Nanobody substitutions against a SnoaL-like domain-containing protein

Target, a SnoaL-like domain-containing protein from leotiomyceta: MALTDAILRAEVEKLYNSLQDQPQHSAEQAITVKRIIELHLVAFKYYDFERTKLLVDPNYKQHSIFVGDGRESLIDMAKIMEKWAESKWTEPGKPHIKMNIKRILVDGPYVVVQHHSQRWEGDIGNHVIDIYRVKDEKFTEHWESVMDVVPESELKHENGQF

Starting nanobody, numbered sequentially along the chain: QVQLQESGGGLVQAGGSLRLSCKASGIDISYFDMTWYRQAPGKERELVALIRTNGNTKTVDSVKGRFTISRDNVQNTVYLEMNNLKPEDTAVYYCNALFRPFNFDYWGQGTQVTVSS

A model of the two together, with the target as the first chain:
């Protein structure tokens, strides 16, 4: 069934309320936190590119080494990820790469998202830090750092990697 | 379904030439770094040559000047031109397509290259 505004809002609220180890956010900051959650859902879970366009500036400035500039490059990447997910996930519903958000921080125009991403079933995954710039209620710029998650036996401590 | 189909392998005498092709379906290779690997019997798979999305190439020293990688994004195909072939080039050659933004890849089934003296 198609994604509706009600379904989307309910899922955003569920994810927002599931966040742990978060700073106290003002009402204005909470709106921004919910907006970046919404972007992750519409772009990379539901692949709803019309809703994605409402959140992302057409001239989206990309700093990831491997992704092209502009909003259309973000959408092209999401389409490639959708195709990949179709080949790797057998779960019911819309196949998608899992992005388990751990923390979202907001400071001024910047939003920082820490997540554990998994590209296939059983993937140990990646530790990703994303930084976004927000201007005029749209995401206009993006930076990232990506690191492999390692087996827990390789850790020098018992605190996990997130 | 995504497939990488290698072709162009076979038996050739030392000093000869072959052109390998890797035709992709189900993906648009313009978004992928494309790599040829090879694996000789009893040895580990090794990188031979790569071509990035921007067209930049890299080849390993053992084949530099003899092998050339190229891509045709319109035909969705990557090539490996192999000249002055040597018996040590004998291996199964594999095509790999890497999506760098999320570091996932696709592999072909391989094509055998045999270089006789």
């Amino acid at each position: 069934m198609a994604l509706t505004d009600a379904i989307l809002r309910a899922e955003v609220e569920k994810l927002y309320n599931s966040l742990q180890d978060q700073p106290q956010h003002s009402a204005e900051q909470a709106i921004t936190v919910k907006r970046i959650i919404e972007l992750h859902l519409v772009a990379f879970k539901y692949y709803d590119f019309e809703r994605t366009k409402l959140l992302v500036d057409p001239n989206y400035k990309q700093h990831s080494i491997f992704v092209g500039d502009g909003r259309e490059s973000l959408i092209d990447m999401a389409k490639i990820m959708e195709k990949w997910a179709e080949s790797k996930w057998t779960e019911p519903g819309k196949p998608h790469i899992k992005m388990n958000i751990k923390r979202i921080l907001v400071d001024g125009p910047y939003v920082v998202v820490q997540h554990h991403s998994q590209r296939w079933e059983g993937d140990i995954g990646n530790h990703v830090i994303d930084i976004y710039r927000v201007k005029d209620e749209k995401f206009t710029e993006h930076w990232e750092s990506v690191m492999d998650v390692v087996p827990e036996s390789e850790l020098k401590h018992e605190n996990g990697q997130f | 379904q995504v497939q990488l189909q290698e072709s162009g392998g076979g038996l050739v005498q030392a000093g000869g030439s072959l052109r390998l092709s890797c035709k992709a379906s189900g993906i648009d290779i313009s978004y992928f770094d494309m790599t040829w690997y090879r694996q000789a019997p009893g040895k580990e798979r090794e990188l031979v040559a790569l071509i990035r999305t921007n067209g930049n190439t890299k080849t390993v020293d053992s084949v530099k000047g003899r092998f050339t990688i190229s891509r045709d994004n319109v035909q969705n195909t990557v090539y490996l031109e192999m000249n002055n072939l040597k018996p040590e080039d004998t291996a199964v050659y594999y095509c790999n397509a890497l999506f760098r933004p999320f570091n996932f890849d696709y592999w072909g089934q391989g094509t055998q290259v045999t270089v006789s003296s």

All structures and binding effects here were computed, and experiments would be needed to confirm them.

1. D105E lengthened an acidic CDR3 residue that only grazed target Trp84. Predicted binding was essentially unchanged, and the starting nanobody remained the baseline. Glu105 was just as peripheral, which probably explained the tolerance. Nearby, binder Phe104 gained contact with target Ile97 and Arg119, while binder Asn103 lost its backbone hydrogen bond to Arg119.

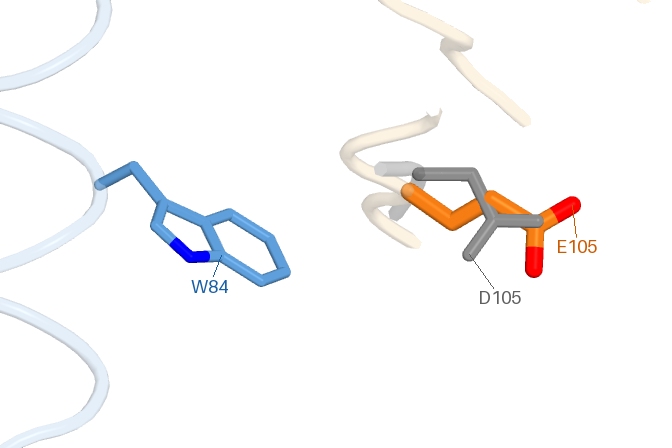
D105E beside target Trp84, with the old side chain in gray, the new one in orange and the target in blue. Throughout, dashed lines are the polar contacts of just the one model drawn; the description keeps to bonds found in a majority of the models.

2. F32H replaced a CDR1 phenylalanine that rested against target Ile80. The design scored far below the baseline. No reliable binding pose emerged, but the smaller, more polar ring may have been a poor partner for isoleucine or a poor support for the binder's loops.

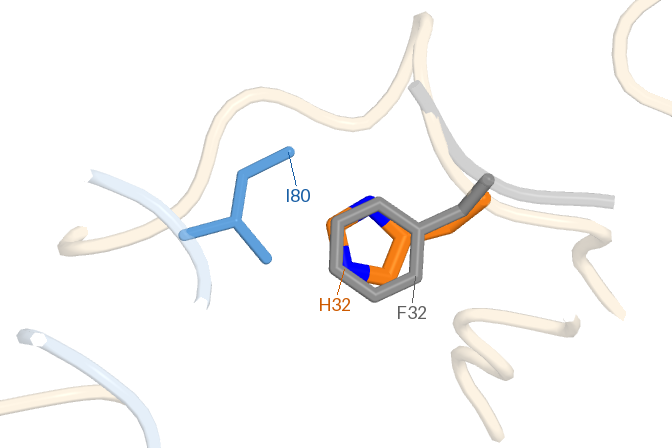
F32H with target Ile80.

3. G26N+F32V+P101D+F104L altered CDR1 and CDR3 together. Gly26 had brushed target Lys83, and Phe32 had touched target Ile80. Pro101 had lain against target Phe66, Val67 and Met77, and Phe104 against target Ile80 and Trp84. Predicted binding was much weaker, and the binder could not be placed with confidence. Shrinking hydrophobic side chains and adding charge beside a nonpolar surface were both plausible causes.

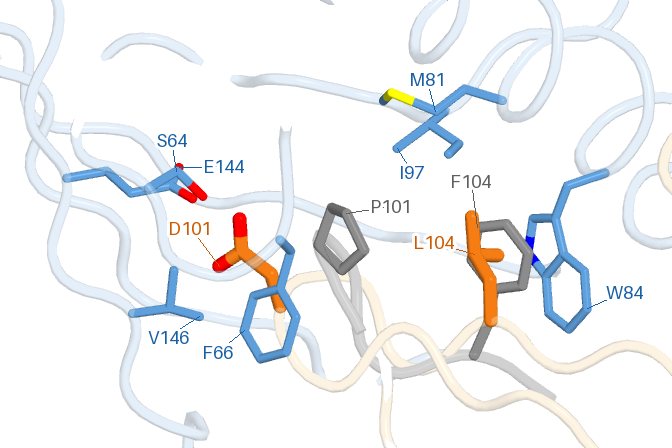
P101D and F104L among target residues including Phe66, Met81, Trp84 and Ile97.

4. N103G removed the side chain of a CDR3 residue that made a backbone hydrogen bond to target Arg119. The substitution was expected to reduce affinity and was dropped. Gly103 kept the bond, so the contacts did not explain the loss. Glycine may have made the loop more flexible and costlier to order on binding.

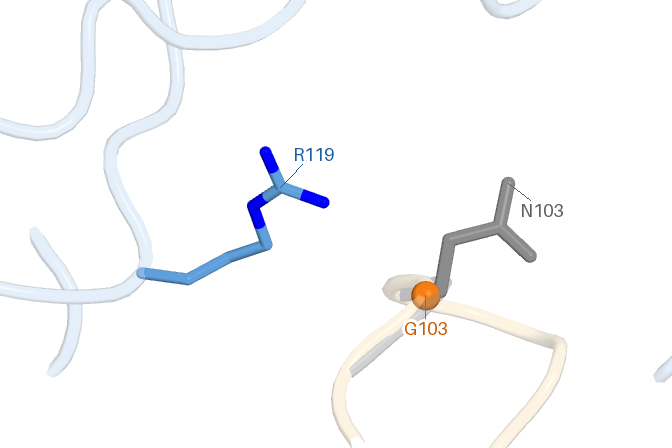
N103G with target Arg119.

5. F99D+R100G+F102W+Y106L rewrote much of CDR3. Phe99 had contacted target Met77 and Ile80, Arg100 target Phe66, and Tyr106 target Trp84. Phe102 had sat among target Met77, Met81 and Met99, with a backbone hydrogen bond to Arg119. This design came out far behind in the prediction and gave no dependable pose. A carboxylate facing hydrophobic residues or crowding by tryptophan could have contributed, though the effects could not be separated.

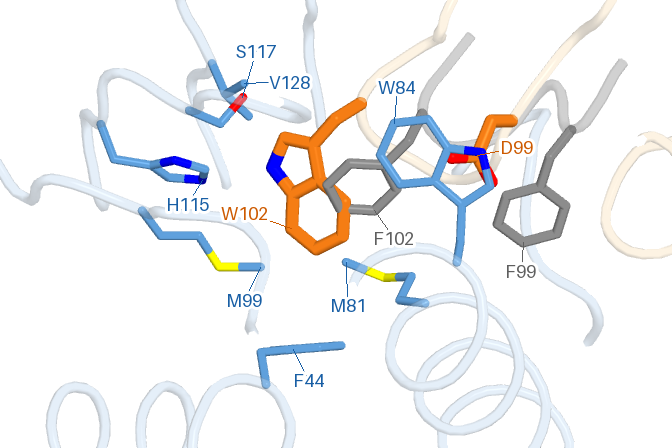
F102W and F99D among target residues including Phe44, Met81, Trp84 and Met99.

6. F102M exchanged the CDR3 ring lying among target Met77, Met81 and Met99 for an unbranched side chain. It was predicted to be advantageous, and the design became the baseline. Met102 touched target Met81 and Ile97, giving up the other methionines and the backbone bond to Arg119, while binder Phe104 also reached Ile97. A flexible hydrophobic chain perhaps fitted this space more comfortably than a rigid ring.

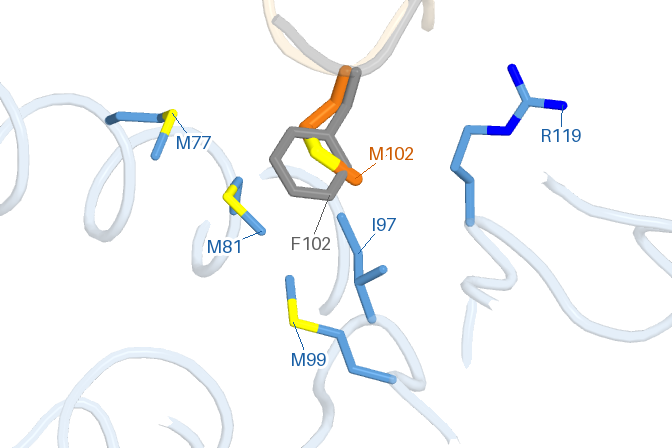
F102M with target Met77, Met81, Ile97, Met99 and Arg119.

7. N103Q extended the CDR3 amide residue that formed a backbone hydrogen bond with target Arg119. The design scored about level with the baseline and was not carried forward. Gln103 made the same bond, consistent with an interaction that depended little on side-chain length.

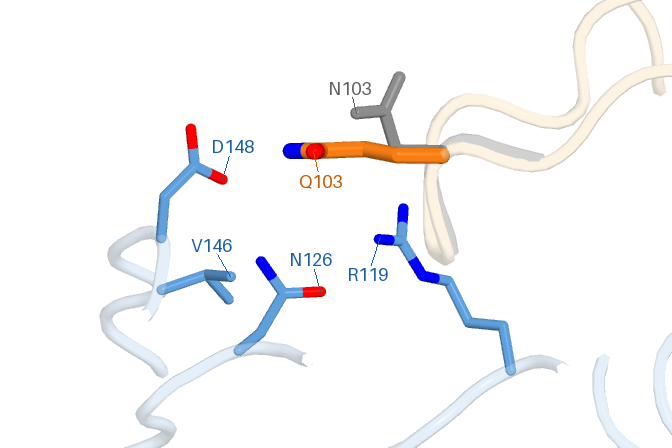
N103Q with target Arg119, Asn126, Val146 and Asp148.

8. G26A+F99T+F104L+Y106Q changed the CDR1 glycine at the edge of target Lys83, along with three CDR3 aromatics. Phe99 had covered target Met77 and Ile80, Phe104 target Trp84 and Ile97, and Tyr106 target Trp84. The combination was expected to reduce affinity sharply. Its pose was too uncertain to assign contacts, but the smaller replacements probably covered the target's hydrophobic helix less well.

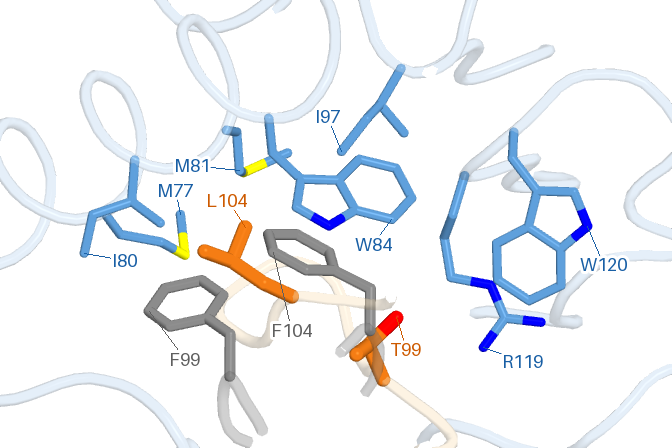
F104L and F99T among target residues including Met77, Ile80, Trp84 and Ile97.

9. F99Y added a hydroxyl to the CDR3 ring lying against target Met77 and Ile80. Predicted binding was stronger, so F99Y joined F102M in the baseline. Tyr99 kept the same partners, and binder Pro101 lost contact with target Met77. No new hydrogen bond to the target appeared, and the contacts left the gain unexplained.

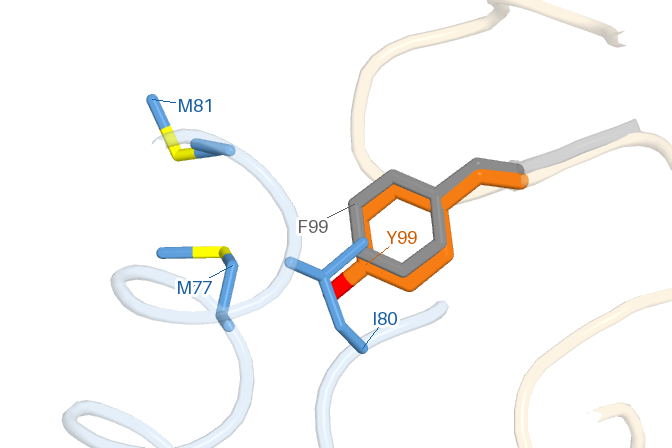
F99Y with target Met77, Ile80 and Met81.

10. F104K put lysine in place of the CDR3 ring that touched target Ile80, Trp84 and Ile97. The substitution was predicted to be severely damaging. No trustworthy complex was obtained. This nonpolar patch likely suited a broad ring and offered little to offset stripping water from a charged amine.

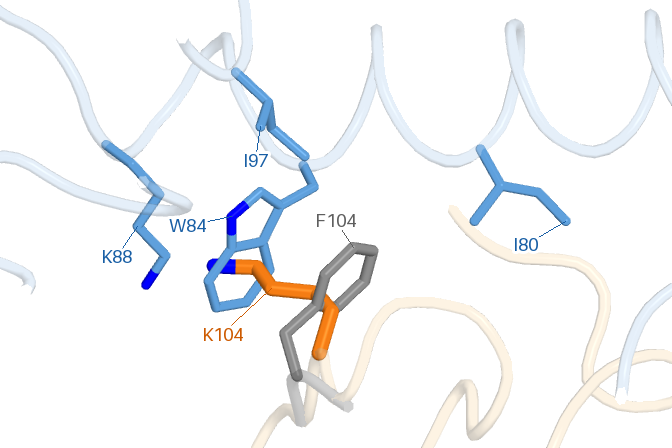
F104K laid onto the baseline pose, with target Ile80, Trp84, Lys88 and Ile97.

11. R100L+P101E+F104K+Y106D redistributed charge along CDR3. Arg100 had leaned on target Phe66, and Pro101 on target Phe66 and Val67. Phe104 had met target Ile80, Trp84 and Ile97, with Tyr106 also against that tryptophan. The design scored far below the baseline, with no well-defined pose. F104K alone had been enough for a large predicted loss, so little could be inferred about the other substitutions.

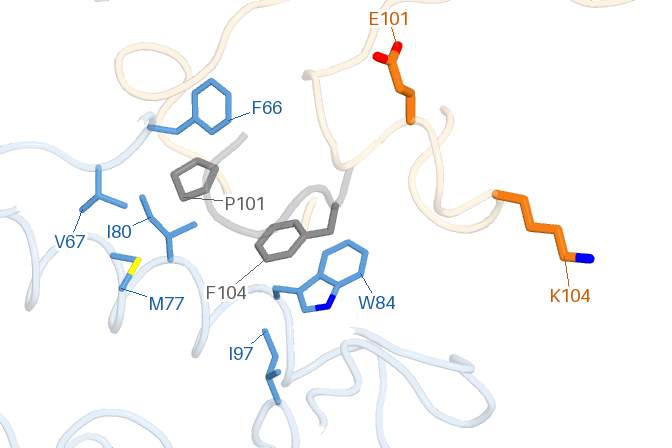
P101E and F104K laid onto the baseline pose, with target residues including Phe66, Val67, Ile80 and Trp84.

12. N103R introduced a positive charge at the CDR3 position that made a backbone hydrogen bond to target Arg119. It was predicted to be tolerated without clear benefit, and the baseline stood. Arg103 kept that bond, touched target Val146 and formed a salt bridge with target Asp148. The cost of desolvating and ordering a long charged side chain may have cancelled these additions.

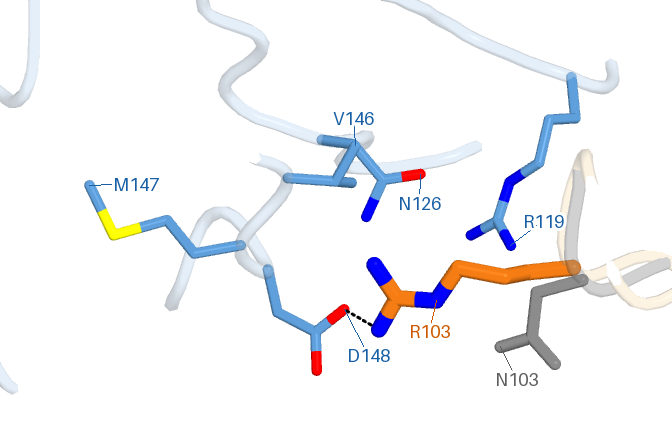
N103R with target Arg119, Asn126, Val146, Met147 and Asp148.

13. F32I placed a branched aliphatic side chain at a CDR1 position whose ring by then only skimmed target Ile80. Predicted binding was much weaker. Ile32 made no consistent target contact. Binder Val2 lost target Lys83, binder Met102 lost target Ile97, and binder Asn103 lost its bond to target Arg119, although binder Phe104 gained contact with that arginine. Together with F32H, this suggested that Phe32 helped position the binding loops, and that hydrophobicity alone was insufficient there.

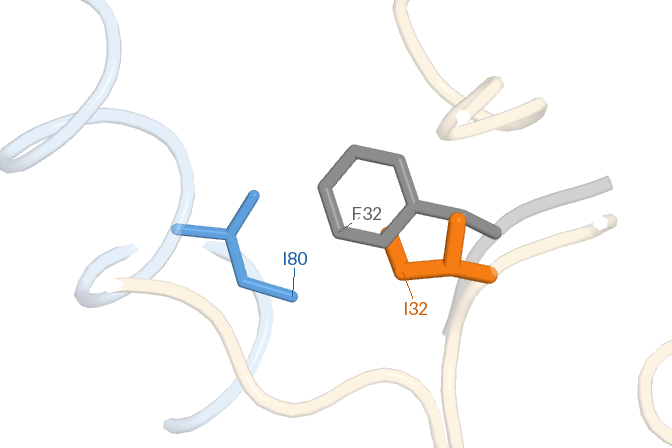
F32I with target Ile80.

14. M102Y returned a ring to the CDR3 position that contacted target Met81 and Ile97. In the prediction, the design came out far behind. Tyr102 touched target Met81 and Arg119 and made a backbone hydrogen bond to Arg119, while the Ile97 contact and binder Asn103's bond to Arg119 disappeared. Since methionine had also outscored phenylalanine, the site seemed to prefer a flexible nonpolar chain, with the hydroxyl possibly adding a burial penalty.

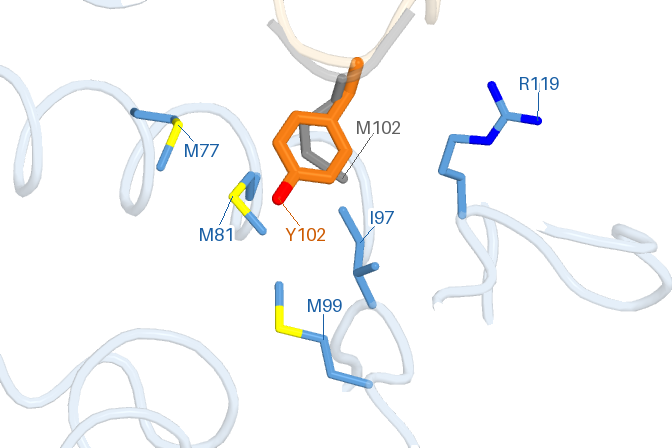
M102Y with target Met77, Met81, Ile97, Met99 and Arg119.

15. Y31F+Y99W+N103R+D105E combined one CDR1 substitution with three in CDR3. Tyr31 had rested on target Asp76 and Ile80, hydrogen bonding to the aspartate, and Tyr99 had covered target Met77 and Ile80. Asn103 had made its backbone bond to target Arg119, and Asp105 had grazed target Trp84. The set was expected to enhance affinity and became the baseline. Phe31 kept both partners without the hydrogen bond, and Trp99 additionally reached target Met81. Arg103 formed a salt bridge with target Asp148 but lay near the like charge of Arg119. Binder Met102 traded target Ile97 for Arg119, and binder Phe104 gained target Met81 and Arg119. Wider coverage of the helix by tryptophan was a plausible reason, since N103R and D105E had each been neutral alone, but no single substitution could be credited.

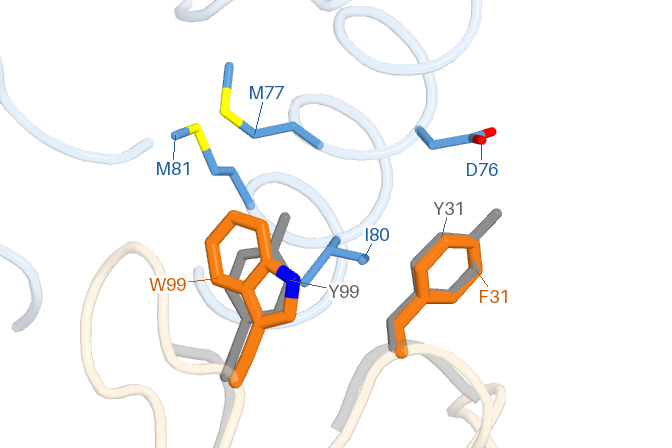
Y99W and Y31F with target Asp76, Met77, Ile80 and Met81.

Design 15 was the best overall, carrying Y31F+F99W+F102M+N103R+D105E relative to the start. Its predicted binding was far stronger than that of the starting nanobody, and its interface was modelled with confidence.

Final sequence: QVQLQESGGGLVQAGGSLRLSCKASGIDISFFDMTWYRQAPGKERELVALIRTNGNTKTVDSVKGRFTISRDNVQNTVYLEMNNLKPEDTAVYYCNALWRPMRFEYWGQGTQVTVSS

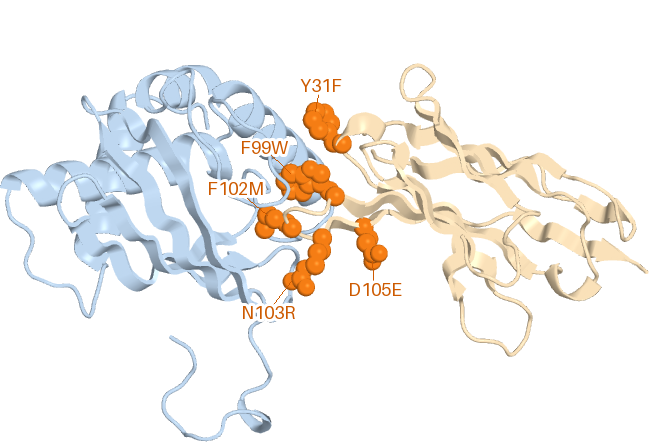
The whole final complex, with the target in pale blue, the binder in pale orange and side chains that differ from the start as orange spheres.

Overall, the predictions favored a largely hydrophobic CDR3 against the target helix bearing Met77, Ile80, Met81 and Trp84. On the binder, this meant a large aromatic at position 99, flexible methionine at 102 and phenylalanine at 104. The best design also kept Arg100 and Pro101 against the target's Phe66 loop, Tyr106 against target Trp84, an aromatic at 31 against target Ile80 and framework Val2 against target Lys83, though none of these positions was tested alone. Binder Phe32 was favored despite little direct contact. Polar variation was tolerated at binder positions 103 (asparagine, glutamine or arginine) and 105 (either acid). The predictions disfavored histidine or isoleucine at 32, tyrosine at 102, glycine at 103, lysine at 104, and combinations that exchanged several interface aromatics for smaller or charged side chains.